The binder covers a surface made of an exposed β-strand and a neighbouring patch of aromatic and aliphatic side chains. This surface belongs to a BrnT family toxin from an unclassified Sphingobium.

Target sequence: MRIEYDPSKRQKTLDARGLDFESIVMMFDRFHLIRTDERKDYGEVRYIMLGLLDERPVICVWTPRGDAIRVISMRIADDDEREIYWRELDRSR

Starting minibinder, 88 residues: QSRYDDVVVDTDALRLRIVREDGEYVARIRVRIDPTRVTTSLVVVDDDDPLRPALRAYDIFARDRLRASGSPDGDAAIEAFEAVVNRR

Modelled complex:
Amino acid sequence: MRIEYDPSKRQKTLDARGLDFESIVMMFDRFHLIRTDERKDYGEVRYIMLGLLDERPVICVWTPRGDAIRVISMRIADDDEREIYWRELDRSR
Amino acid sequence: QSRYDDVVVDTDALRLRIVREDGEYVARIRVRIDPTRVTTSLVVVDDDDPLRPALRAYDIFARDRLRASGSPDGDAAIEAFEAVVNRR
């Protein structure tokens, strides 16, 4: 899987939040929830992923680009999102 | 309430289940490389077609992992999914 992104945005996110866009590949190997947003015309299909990095729930926004994915943003999940992650993981077992 | 629950692919290496939750189709995808490497994905798509979330989730998470496994179970799972796609 190839990962694309704006290099400046990747660096800003890494510096400000300690989250590396390249780490999205590890999120796909753990339990994760993904939602599409097809209710608005963004000019592209976008996905919002609630997954896990370093044992912490993380929100990542990304979009498909051929055989690659483009990472748009990454942030630590808020309290409500964290609750959803652990609840759905527990229900998935 | 509306209930929709269909297991579209059910093999050792890949289980794909589509449910309707809160007015949306949710694809629940379990990829099992071996007993210790099991990954579950939930993909929510607001779509009229119940298979579209499954197709998207398979393309994103399952195909490359199943091919990389190199196992007959992975090959069987890929063929089972492709049979579902080809019926459409």

All structures and binding effects here come from computation and have yet to be checked by experiment.

In the starting model, binder strand 4 pairs with the target strand through backbone hydrogen bonds from T40, L42 and V44 to target H32, I34 and T36. Binder helix 1 lies against target F28, Y47 and W62. Each step is compared with the parent sequence, the best design up to that point.

Step 1, V44Q/V45N/R65N, is predicted to weaken binding. In the parent sequence, V44 rests against target R35, V45 grazes target T36, and R65 forms a salt bridge with target D29. The replacements remove two strand-favouring valines and a positive charge. The variant cannot be placed reliably on the target, and no single replacement can be blamed.

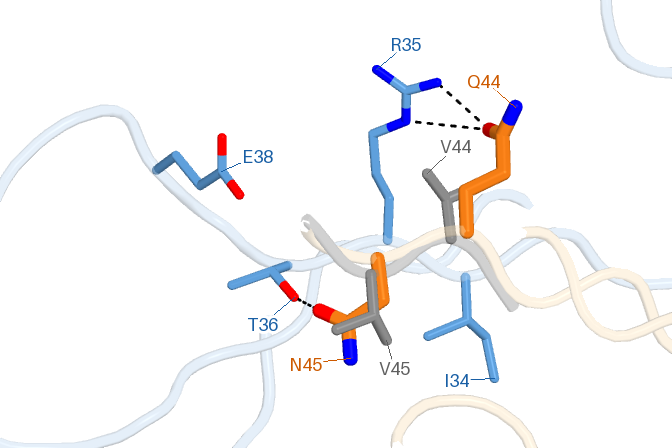
V44Q and V45N near target I34, R35, T36 and E38, with old side chains gray, new ones orange and target residues blue. Only one of the repeated predictions is pictured each time, with dashes for its possible hydrogen bonds; some don't hold up in repeat predictions, and the text doesn't count them.

Step 2, S41N, comes out behind in the prediction. S41 sits against target H32 and hydrogen-bonds to it. Asparagine is also polar, but its longer side chain may not fit the same geometry. The model is too uncertain to show its contacts.

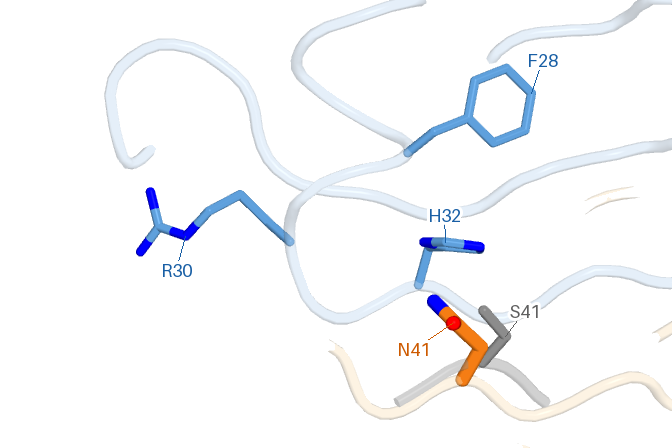
S41N beside target F28, R30 and H32.

In step 3, L42S weakens predicted binding. L42 pairs with the backbone of target H32 and I34 while its side chain meets target L33. The variant has no dependable pose, but serine would plausibly give up that hydrophobic contact.

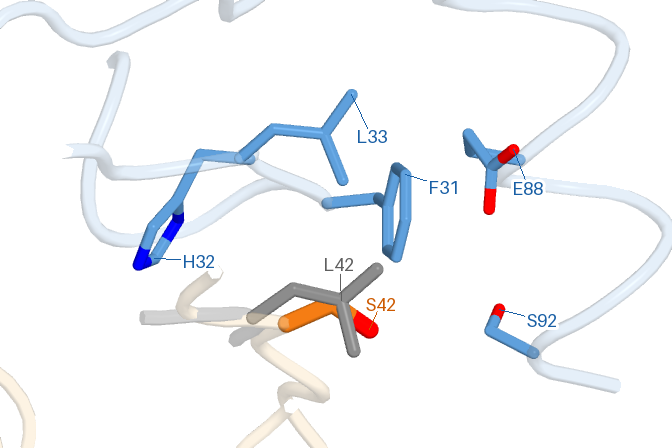
L42S with target F31, H32, L33, E88 and S92.

Step 4 makes R65E, which falls behind in the prediction. Besides its salt bridge to target D29, R65 lies against target F28 and hydrogen-bonds to its backbone. In this arrangement glutamate would probably lose both polar interactions and face a like charge, although its placement is unresolved.

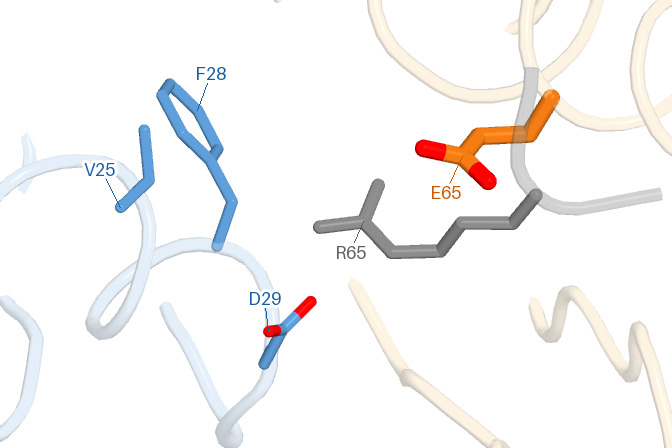
R65E near target V25, F28 and D29.

Step 5, S41G, is predicted to weaken binding. Glycine has no side chain to offer target H32 and tends to loosen strands. Again there is no trustworthy pose, but with asparagine also behind, the small hydroxyl-bearing serine appears well matched to this site.

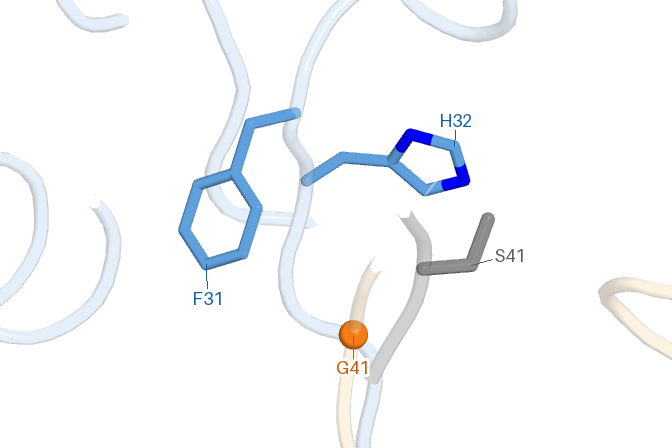
S41G beside target F31 and H32.

Step 6, P50A, comes out far ahead in the prediction. P50, in helix 1, has no consistent target contact, whereas the backbone of A50 hydrogen-bonds to target Y47. Alanine has the backbone NH that proline lacks and allows different local geometry, either of which may explain the gain.

The binder also shifts on the target. A54 now lies against target Y47 and hydrogen-bonds to it through the backbone, while R56 loses its contacts there. A57 takes over from I60 against target W62. P50A joins the parent sequence.

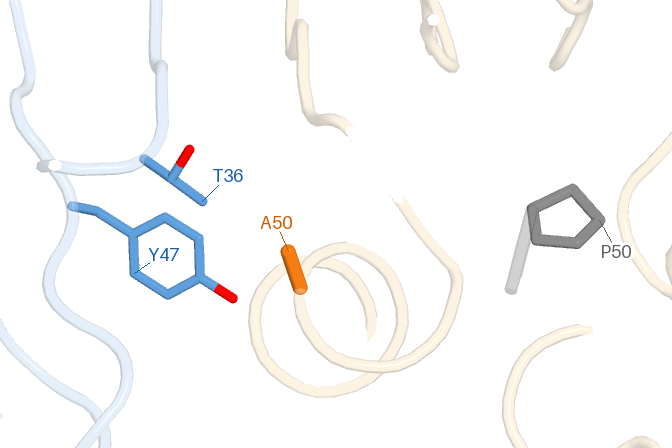
P50A near target T36 and Y47, with the old binder laid onto the new pose.

Step 7, T40F/L42F/A50I, is predicted to weaken binding greatly. In the parent sequence, T40 and L42 contact target F31 and L33 along the paired strands, and A50 bonds to target Y47. All three replacements add bulk, so crowding is possible, but no reliable pose confirms it and their effects cannot be separated.

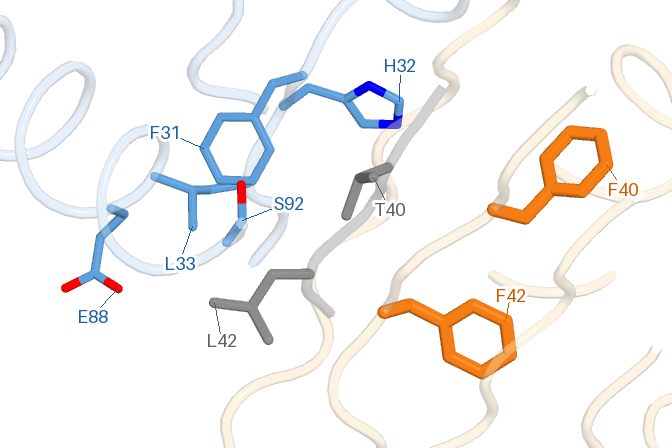
L42F and T40F near target F31, H32, L33, E88 and S92, with the variant laid onto the earlier design's pose.

Step 8, T39I/Y58L/F61R, is predicted to strengthen binding greatly. I39 touches target D29, as threonine does. L58 keeps the tyrosine's packing against target F28 and H32, but gives up the hydrogen bond to H32 and the contact with target I34. Where F61 lies against target M1, F28 and D29, R61 keeps F28 and forms a salt bridge with D29. Elsewhere, V45 gains contact with target R35, and R65 settles against target D29.

Arginine seems suited to this spot because its aliphatic stem can cover an aromatic ring while its tip reaches a carboxylate. Still, the gain belongs to the three replacements together, and all are carried forward.

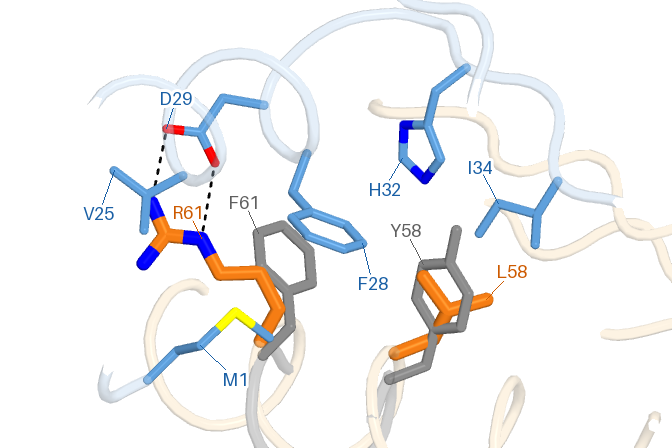
F61R and Y58L with target M1, V25, F28, D29, H32 and I34.

In step 9, D64E comes out ahead in the prediction. Both acids hydrogen-bond to the backbone of target M1, but glutamate also packs against that residue, probably thanks to its extra methylene. L58 gains contact with target I34 and R61 with target V25, while V45 loses target R35. E64 enters the parent sequence.

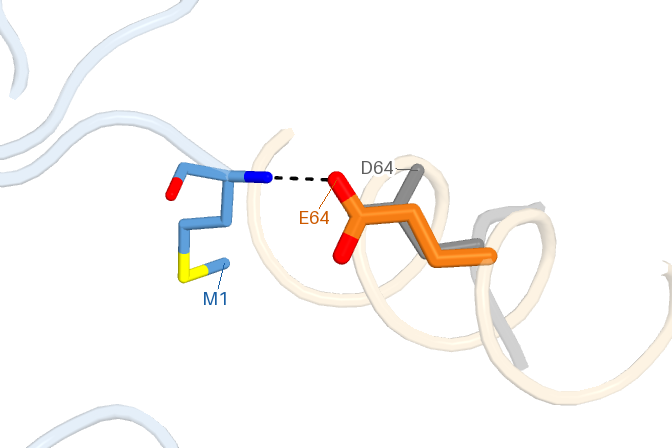
D64E beside target M1.

Step 10, P53Y, leaves predicted binding about the same. Either residue lies against target Y47 and P64, so the larger ring finds no new partner. V45 regains target R35 without evident benefit, and the parent sequence keeps proline.

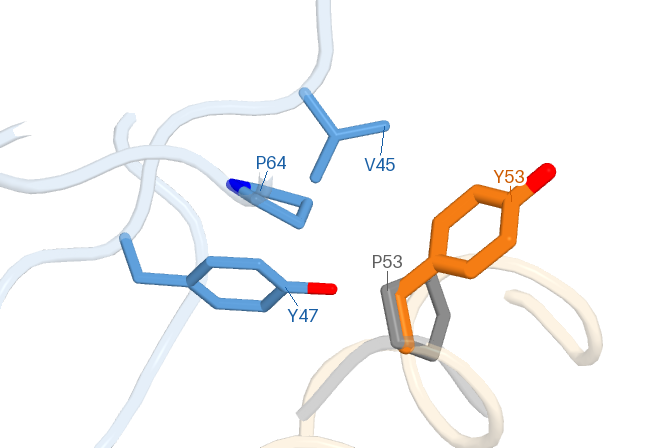
P53Y with the target's V45, Y47 and P64.

Step 11, V45A, comes out level in the prediction. Binder V45 rests on target T36, which alanine only brushes. That packing apparently contributes little. The replacement is not kept.

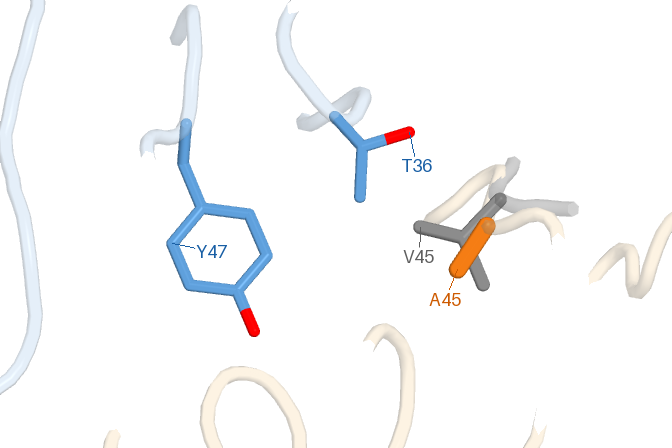
V45A near target T36 and Y47.

With P53E in step 12, predicted binding hardly changes. Glutamate makes only glancing contact with target Y47 and P64, where proline packs. Since three quite different residues perform alike, side-chain packing here seems dispensable. P53 stays.

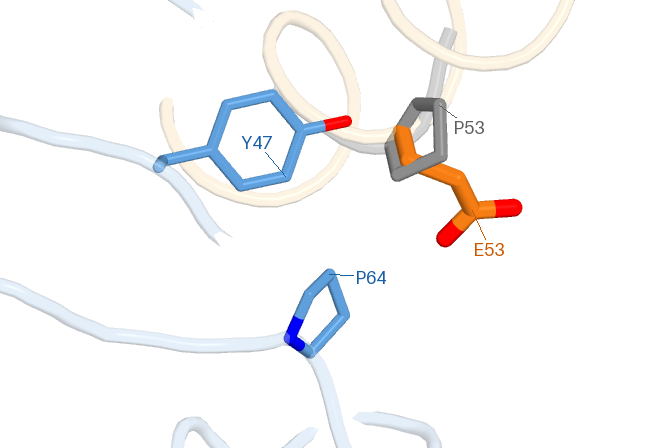
P53E beside target Y47 and P64.

Step 13, A54V, roughly ties with the parent sequence in the prediction. Valine still touches target Y47 and also reaches target I34, but the backbone hydrogen bond to Y47 disappears and L58 loses its own contact with I34. These changes may cancel. A54 is retained.

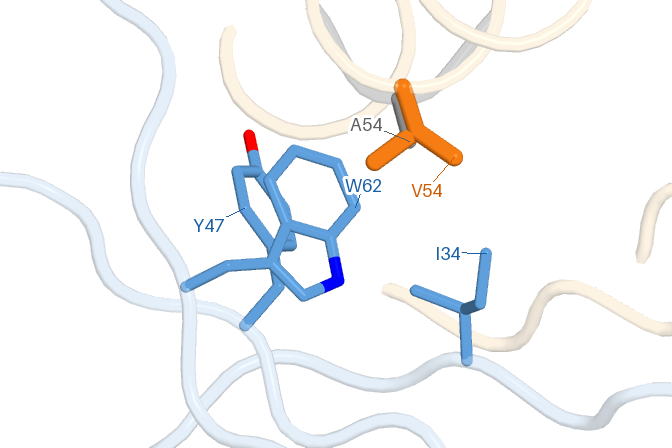
A54V with target I34, Y47 and W62.

Step 14 makes R65E in the current parent sequence, and predicted binding is about unchanged. The salt bridge and packing with target D29 give way to two negative charges close together, so these contacts do not explain the result. The same replacement falls behind in step 4. One possibility is that the shifted pose, with R61 now also pairing with target D29, depends less on position 65. R65 is kept.

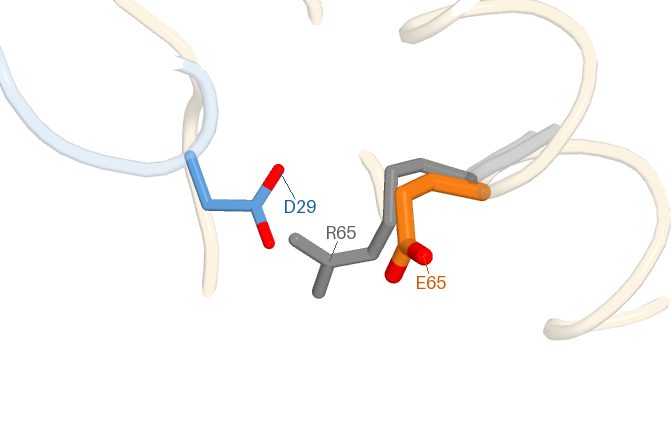
R65E beside target D29.

Step 15, R61K, makes little difference to predicted binding. Lysine preserves the packing against target F28 and the salt bridge with target D29, and exchanges packing against target V25 for a hydrogen bond to its backbone. R65 loses its packing against target D29. Either long, positive side chain appears to serve, and R61 remains.

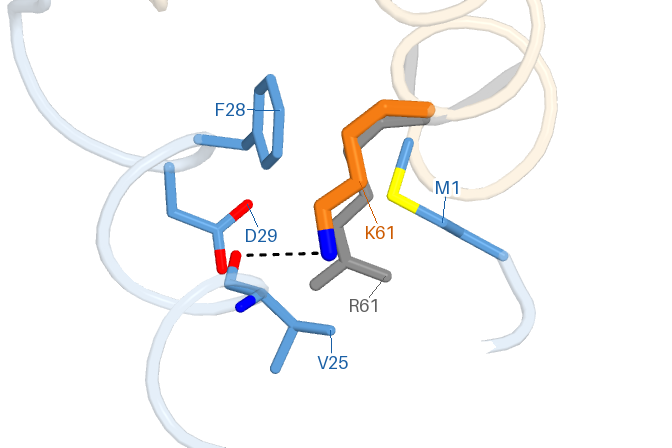
R61K with target M1, V25, F28 and D29.

In step 16, V44G comes out about even in the prediction and is not adopted. Glycine loses the valine's contact with target R35 but keeps the backbone hydrogen bond to target I34, suggesting that the main chain matters more than the side chain here.

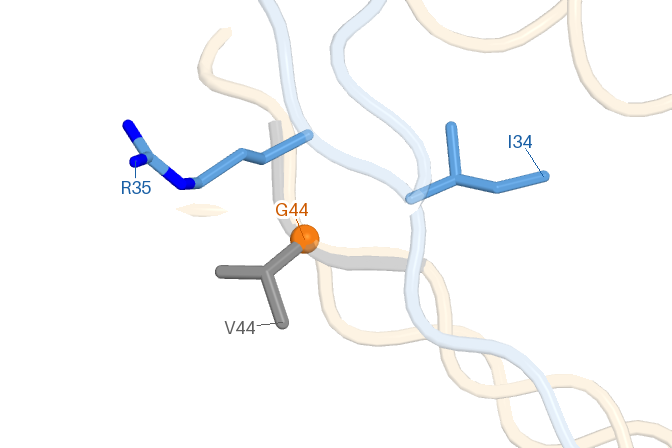
V44G near target I34 and R35.

The best design overall is the one from step 9, carrying T39I/P50A/Y58L/F61R/D64E. It comes out far ahead of the start in the prediction, and its interface is modelled with confidence.

Final sequence: QSRYDDVVVDTDALRLRIVREDGEYVARIRVRIDPTRVITSLVVVDDDDALRPALRALDIRARERLRASGSPDGDAAIEAFEAVVNRR

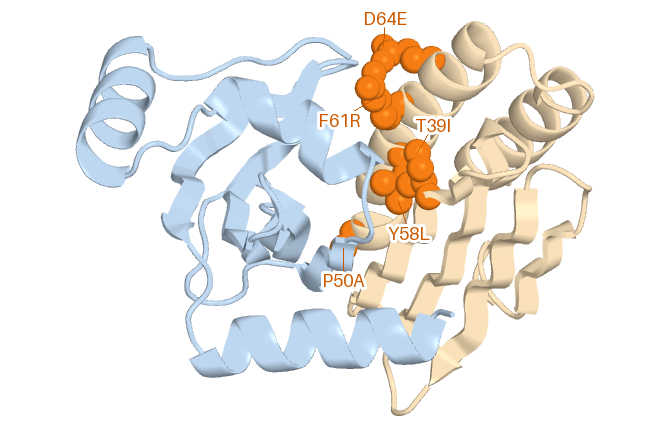
The whole final complex, with the target pale blue, the binder pale orange and side chains that differ from the start as orange spheres.

Against this target, the predictions favour a binder strand that pairs with target H32 and I34 through the backbone of positions 40, 42 and 44. Among the residues tried, they prefer serine at 41, beside target H32, and leucine at 42, against target L33.

On the binder helix, they favour alanine over proline at 50, where the backbone can bond to target Y47, with alanines at 54 and 57 lying against target Y47 and W62. Leucine at 58 on the target's F28/H32/I34 patch, isoleucine at 39 and a long positive side chain at 61 spanning target F28 and D29 are favoured as a group. Glutamate is preferred to aspartate at 64, against target M1. With these in place, binder positions 44, 45, 53, 54 and 65 each tolerate the replacements tried.

The predictions argue against asparagine or glycine at 41, serine at 42, and added bulk at 40, 42 and 50 together. They also disfavour a negative charge at 65 when that position supplies the only salt bridge to target D29.